An exposed β-strand edge poses a particular problem for a binder. Its backbone still has hydrogen-bonding capacity to satisfy, while the side chains around it are mostly greasy. Here the strand lies beside a helix that carries an acidic residue, and a loop containing glycine and proline follows it. A good partner has to pair with the strand, cover the hydrophobic surface and answer the acid, all without crowding itself out.

The target is a nucleotidyltransferase domain-containing protein from Oscillospiraceae, and the sequence used may be one domain of it. The binder is a nanobody, a single antibody domain that makes contact mainly through three loops, CDR1 to CDR3. Both chains are numbered sequentially from their first residue.

Target sequence: MANMNQARLEELTGIISRTVTAEQVYLFGSYAYGTPNEDSDLDLYVVIPDGSIPPAEAVKRIRRALCPVQDMPMDVVACRASTFRQRQQGPSLERTIARKGVLLYGQPEPEQRMA

Starting nanobody: QVQLVESGGGLVQAGDSLRLSCAASGRIFILYAMAWFRQAPGKEREFVAAIRLSDGTTYYADSVRGRFTISKDNAKNTVNLRMNSLKSEDTAIYYCAAHTAKYFRGSFSPDLRYYWGQGTQVTVSS

Nothing here was measured in a laboratory: the structures were computed, and each mutation was judged by a structure prediction model's score for the interface.

In the starting model, the binder's CDR3 ran along the target strand V102 to Y105. Binder residues A101 and K102 paired with it backbone to backbone, and T100 hydrogen-bonded to it through its side chain. Binder CDR1 covered the target's N-terminal loop and nearby helices, with F29 against M4, N5, L9 and Y31. Binder Y32 sat over the target's acidic helix residue E10, and S54 in CDR2 hydrogen-bonded to that same residue. This design was the first template.

## Round 1: K102S

K102S, in CDR3, was superior to the template by the score. K102 had used its backbone to pair with target L104 and G106, and its long, charged side chain had no listed contact of its own. S102 kept the backbone pairing with L104, lost the one with G106, and added a hydrogen bond from its side chain to the backbone of L104. Elsewhere, binder R52 formed a salt bridge with target E10. A small side chain probably suits this place against the strand better than a long one. K102S was carried forward into the template.

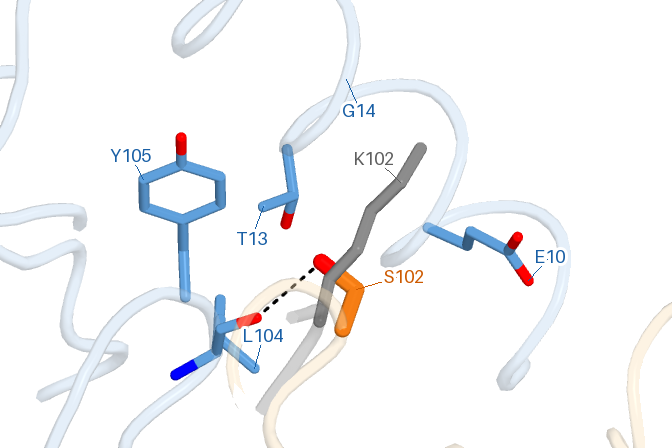
K102S, with the old side chain in gray, the new one in orange and target residues, including E10, L104 and Y105, in blue. Dashes in these pictures mark polar contacts in a single prediction; the description keeps to bonds found in a majority of the models.

## Round 2: D111Q

D111Q, late in CDR3, ranked level with the template. D111 had no steady contact with the target, and neither did Q111. The swap removed a negative charge and kept a polar side chain of similar length. With nothing on the target nearby to respond, a flat result is unsurprising. The template stayed as it was, with D111.

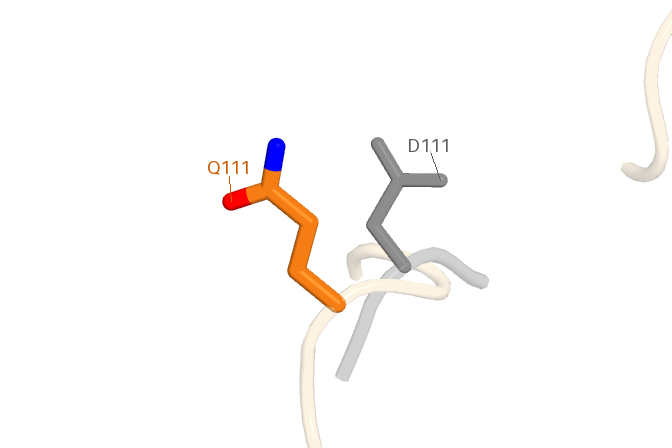
D111Q, at a position with no target residue close enough to be drawn.

## Round 3: I30Y and S102F

I30Y in CDR1 and S102F in CDR3, made together, were predicted to weaken binding greatly. In the template, I30 rested against target V102, a greasy strand residue, while S102 bonded to L104 through both backbone and side chain. The model could not place the double mutant reliably, so its new contacts can't be read. Both mutations put a large aromatic ring where a smaller side chain had been, and crowding is a plausible cause. The pair does not show which ring did the harm, or whether both did. Neither was kept.

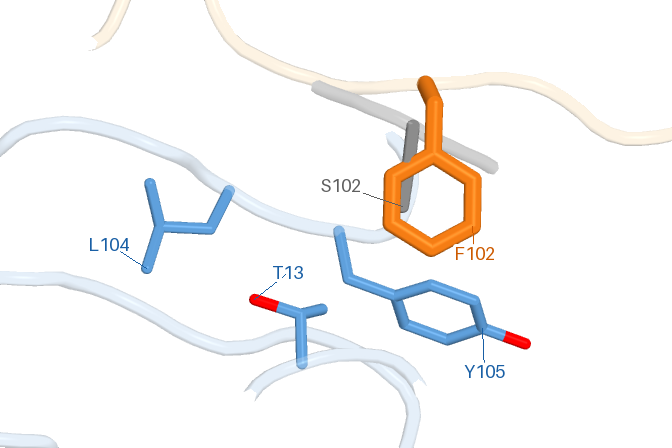
S102F, one of the two mutations in this round, beside target T13, L104 and Y105.

## Round 4: Y32K and R113Y

Y32K in CDR1 and R113Y in CDR3, tested as a pair, made a far poorer predicted binder. Y32 had lain against target E10, and R113 against P108 in the loop after the strand. On paper, a lysine facing an acid looks attractive, and so does a tyrosine facing a proline. Yet the model gave no dependable placement for the pair, so neither idea can be checked in its contacts. One possible reading is that lysine's charge did not make up for the lost aromatic surface of Y32, but R113Y may share the blame. The template kept Y32 and R113.

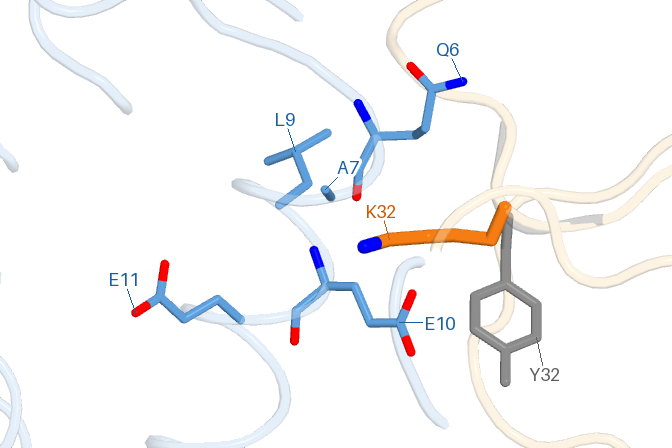
Y32K, one of the two mutations in this round, laid onto the earlier design's pose near target Q6, A7, L9, E10 and E11.

## Round 5: T100Y

T100Y, early in CDR3, was expected to reduce affinity sharply. T100 did two jobs at the strand: it touched the side chain of target V102, and its own side chain hydrogen-bonded to the backbone of L103. The arrangement with Y100 could not be trusted, so what became of those contacts is unknown. Tyrosine also has a hydroxyl, but it is much larger, and the likeliest problem is bulk in a place that had held a compact residue. T100 remained in the template.

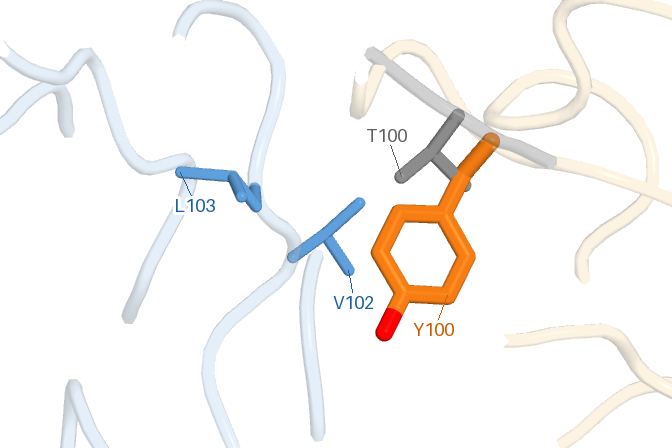
T100Y beside target strand residues V102 and L103.

## Round 6: S107D

S107D, in the middle of CDR3, left the ranking about where it was. Neither S107 nor D107 had a steady contact with the target. The one listed change was elsewhere, where binder S54 no longer touched target A7. A new negative charge with no target partner apparently counted for little. The template kept S107.

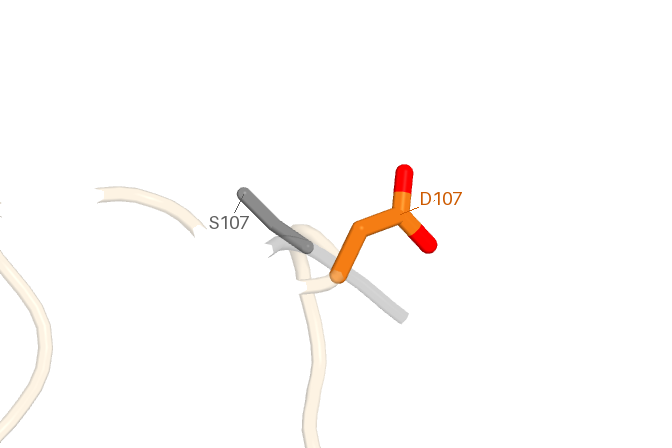
S107D, at a position with no target residue close enough to be drawn.

## Round 7: S102Y

S102Y, a single mutation in CDR3, ranked far lower than the template. S102 had held target L104 by its backbone and by its side chain. Y102 kept the backbone pairing and laid its ring against target Y105, but the side-chain hydrogen bond to the strand was gone. Gaining an aromatic neighbor did not rescue the design, perhaps because position 102 has little room for a bulky side chain. This also makes S102F a reasonable suspect in the earlier double mutant, without clearing I30Y. S102 stayed.

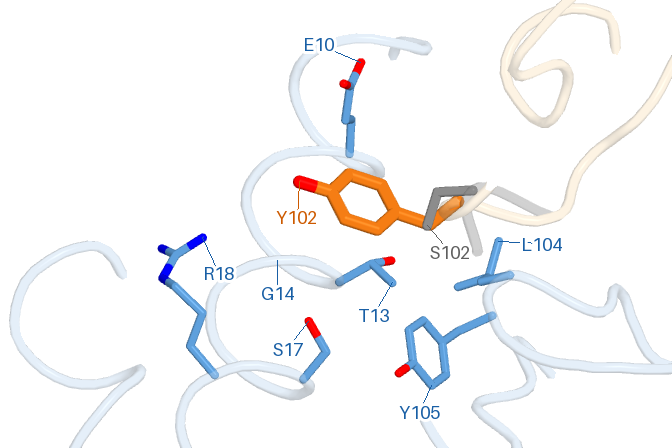
S102Y near target residues E10, R18, L104 and Y105.

## Round 8: R113A

R113A, near the end of CDR3, made no real difference to predicted binding. R113 had rested against target P108, and A113 was too short to keep a steady contact there. At the same time, the neighboring binder residue Y114 came up against target L103. That new contact may have offset the lost one, or the arginine's contact may have mattered little to begin with. The template kept R113.

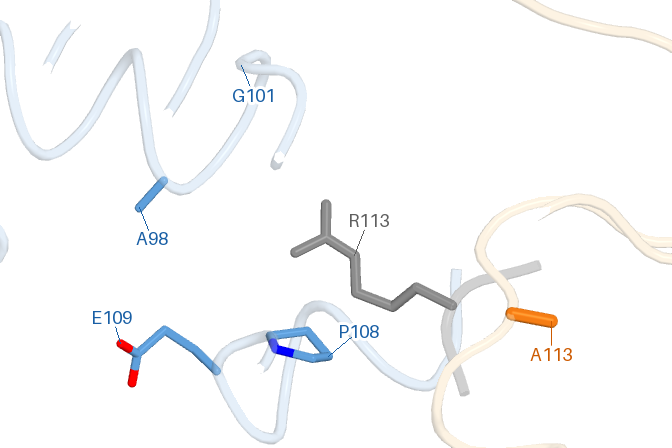
R113A near target residues A98, G101, P108 and E109.

## Round 9: F29M

F29M, in CDR1, was inferior by the score, a clear drop though not among the largest. F29 had covered target M4, N5, L9 and Y31. M29 still reached M4, N5 and L9 but lost Y31. Both side chains are hydrophobic, so greasiness alone does not account for the drop. Phenylalanine's aromatic ring probably suits this surface, which includes a tyrosine, better than methionine's flexible chain. F29 was retained.

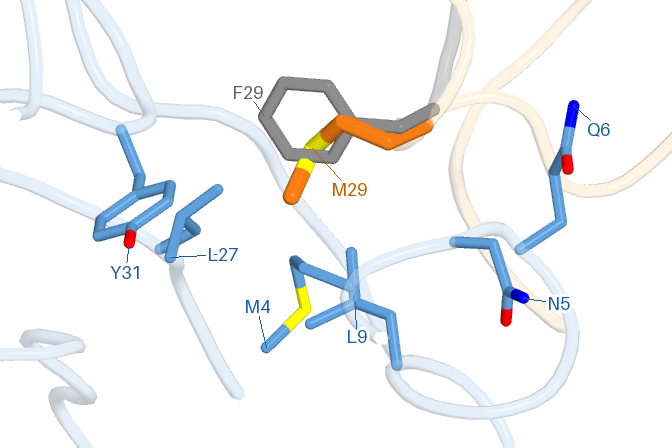
F29M beside target residues M4, N5, L9 and Y31.

## Round 10: R52M

R52M, in CDR2, was predicted to weaken binding by a wide margin. In the template, R52 formed a salt bridge with target E10. M52 has no charge to offer and made no steady contact with the target. Binder Y103 did come to rest against target Q107, but that did not offset the loss. The simplest inference is that E10 needs a positively charged partner here. The template kept R52.

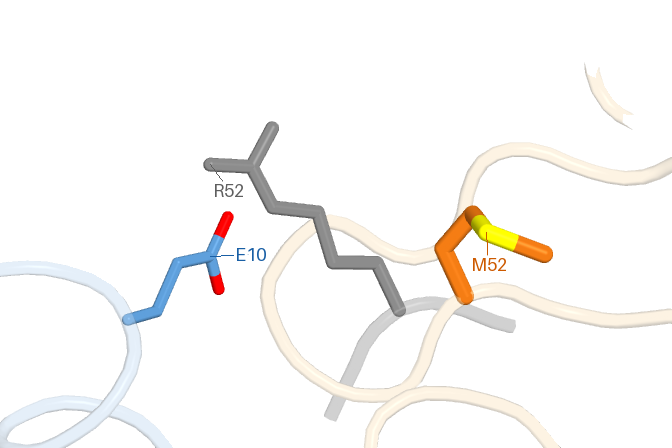
R52M facing target residue E10.

## Round 11: S102T

S102T, in CDR3, came out about even with the template. T102 kept everything S102 had done at target L104: the backbone pairing and the side-chain hydrogen bond to the strand's backbone. Threonine has a hydroxyl like serine's and only one more carbon, which fits the idea that this position accepts small polar residues. With no clear gain, the template kept S102.

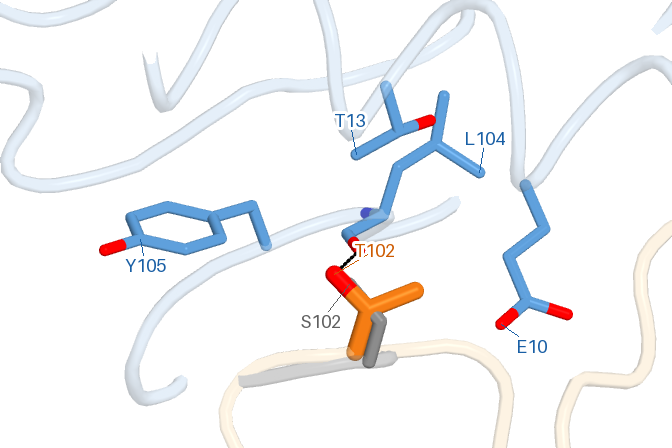
S102T near target residues E10, T13, L104 and Y105.

## Round 12: L53V and T100S

L53V in CDR2 and T100S in CDR3, introduced together, gave a much poorer predicted binder. L53 had lain against target Q6, and T100 had touched V102 while its side chain bonded to the backbone of L103. No trustworthy arrangement came back for the pair. Both mutations trimmed hydrophobic bulk, and serine keeps the hydroxyl but lacks threonine's methyl group. Lost greasy contact is therefore a fair guess, though the result can't be assigned to either position. Both original residues stayed.

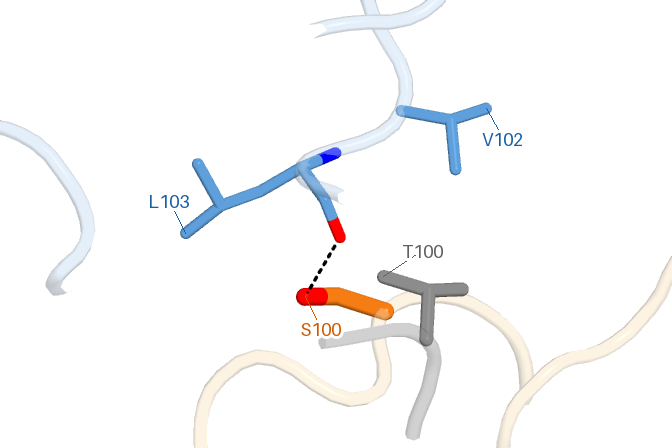
T100S, one of the two mutations in this round, beside target V102 and L103.

## Round 13: A101Y and S107D

A101Y and S107D, both in CDR3, together ranked higher than the template. A101 had paired with the backbone of target L103 and touched L103 and Y105. Y101 no longer showed that backbone pairing, but its side chain spread over L103, L104, Y105 and P108. D107 again had no steady contact, and S54 again lost its touch on A7. Since S107D alone had been neutral on this same template, most of the gain probably belongs to A101Y, whose larger aromatic side chain can cover more of the greasy strand. Both mutations were carried forward.

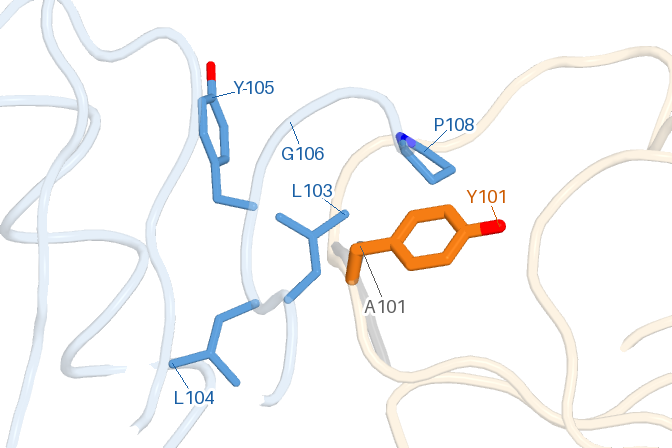
A101Y, one of the two mutations in this round, across target L103, L104, Y105, G106 and P108.

## Round 14: H99R

H99R, at the start of CDR3, was expected to enhance affinity by a large step. Neither H99 nor R99 had a steady contact with the target. Elsewhere, S54 touched target A7 again, and S102 paired through its backbone with G106 as well as L104, while losing its side-chain hydrogen bond to L104. These modest shifts do not explain so large a gain, and the cause remains open. H99R joined the template.

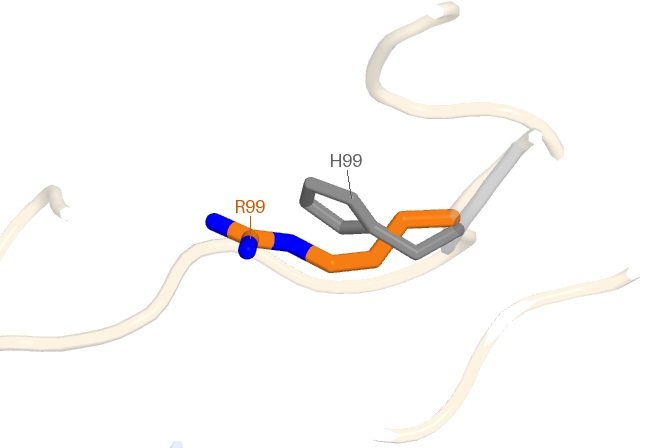
H99R, at a position with no target residue close enough to be drawn.

## Round 15: I28Y and L112H

I28Y in CDR1 and L112H in CDR3, made together, fell far below the template in the ranking. I28 had hydrogen-bonded to target Q6 through its backbone, and L112 had rested against P108. Y28 gained plenty: contact with Q6, L9, L27 and V102, and a side-chain hydrogen bond to the backbone of Y31. But the whole pose shifted, and F29 lost M4, N5 and L9, while H112 had only a marginal contact with Q107. The new tyrosine may have taken space that F29 had been using, though L112H could also have contributed. Neither mutation was kept.

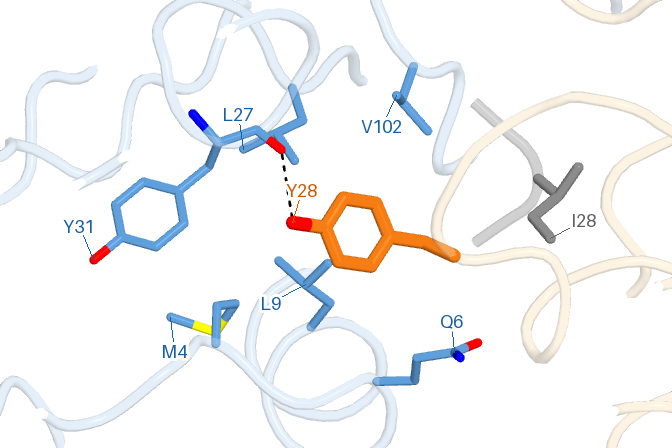
I28Y, one of the two mutations in this round, with the old binder laid onto the new pose near target M4, Q6, L9, Y31 and V102.

## Round 16: Y32A

Y32A, in CDR1, was a far poorer predicted binder than the template. Y32 had covered target E10, and A32 made only slight contact with Q6. The damage reached further: R52 lost its salt bridge with E10, S54 its contact with A7, and S102 its backbone pairing with L104. Alanine is too small to replace a tyrosine's surface, which probably left the area around E10 poorly covered. The template kept Y32.

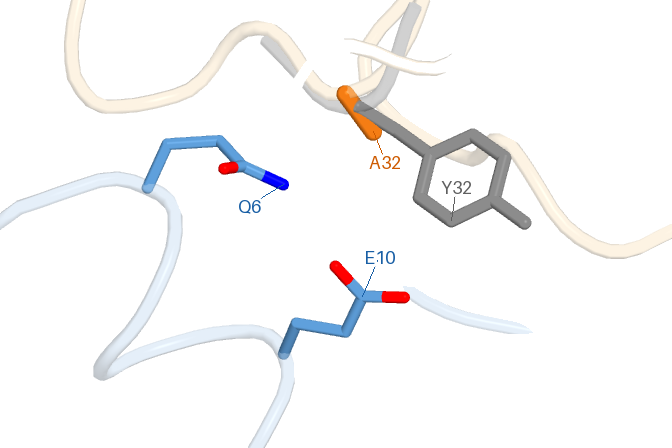
Y32A near target residues Q6 and E10.

## The best design

The best design was the template from round 14, carrying K102S, A101Y, S107D and H99R. It ranked far above the starting nanobody, and its modelled interface was a confident one. Whether it binds in reality is unknown.

Final nanobody: QVQLVESGGGLVQAGDSLRLSCAASGRIFILYAMAWFRQAPGKEREFVAAIRLSDGTTYYADSVRGRFTISKDNAKNTVNLRMNSLKSEDTAIYYCAARTYSYFRGDFSPDLRYYWGQGTQVTVSS

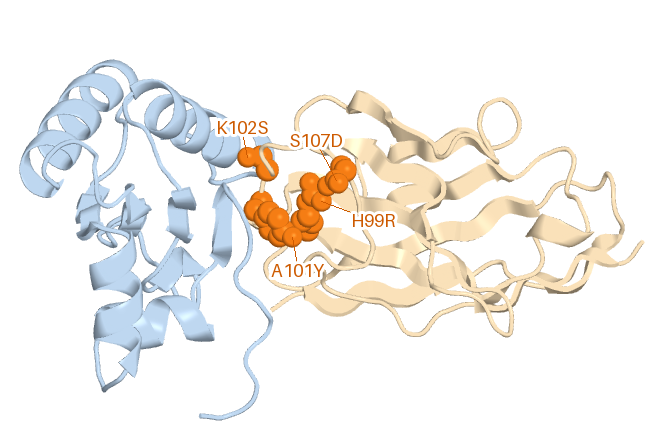
The whole final complex, with the target in pale blue, the binder in pale orange and the side chains that differ from the start as orange spheres.

## What this target wants from a binder

The predictions favor a CDR3 that runs along the target strand V102 to Y105 with its side chains graded by size. Position 102 favored something small and polar: serine ranked above lysine, threonine matched serine, and tyrosine was much worse. Position 101 appeared to reward a broad aromatic that covers L103, L104 and P108, although that gain came alongside S107D. Threonine was the best residue tried at position 100. Tyrosine there was far worse, and serine was tested only together with L53V.

Around E10, the predictions favor an arginine at position 52 for the charge and a tyrosine at position 32 for the cover. Removing either cost a great deal, and lysine at 32 also failed, though only alongside R113Y. At position 29, phenylalanine was preferred to methionine against M4, N5, L9 and Y31.

Some advice must stay tentative. I28, I30, L53 and L112 were changed only in pairs that failed, so keeping them is the cautious choice rather than a proven need. Positions 107 and 111 tolerated the changes tried, and 113 tolerated alanine, which makes them candidates for tuning other properties. H99R is worth keeping on its predicted gain, but it offers no contact rule to copy.

What to avoid is bulk at 100 or 102, loss of the charge at 52, and loss of the aromatic rings at 29 and 32. Round 15 adds a broader caution: a new side chain can make many contacts of its own and still come with a worse prediction when its neighbors lose theirs.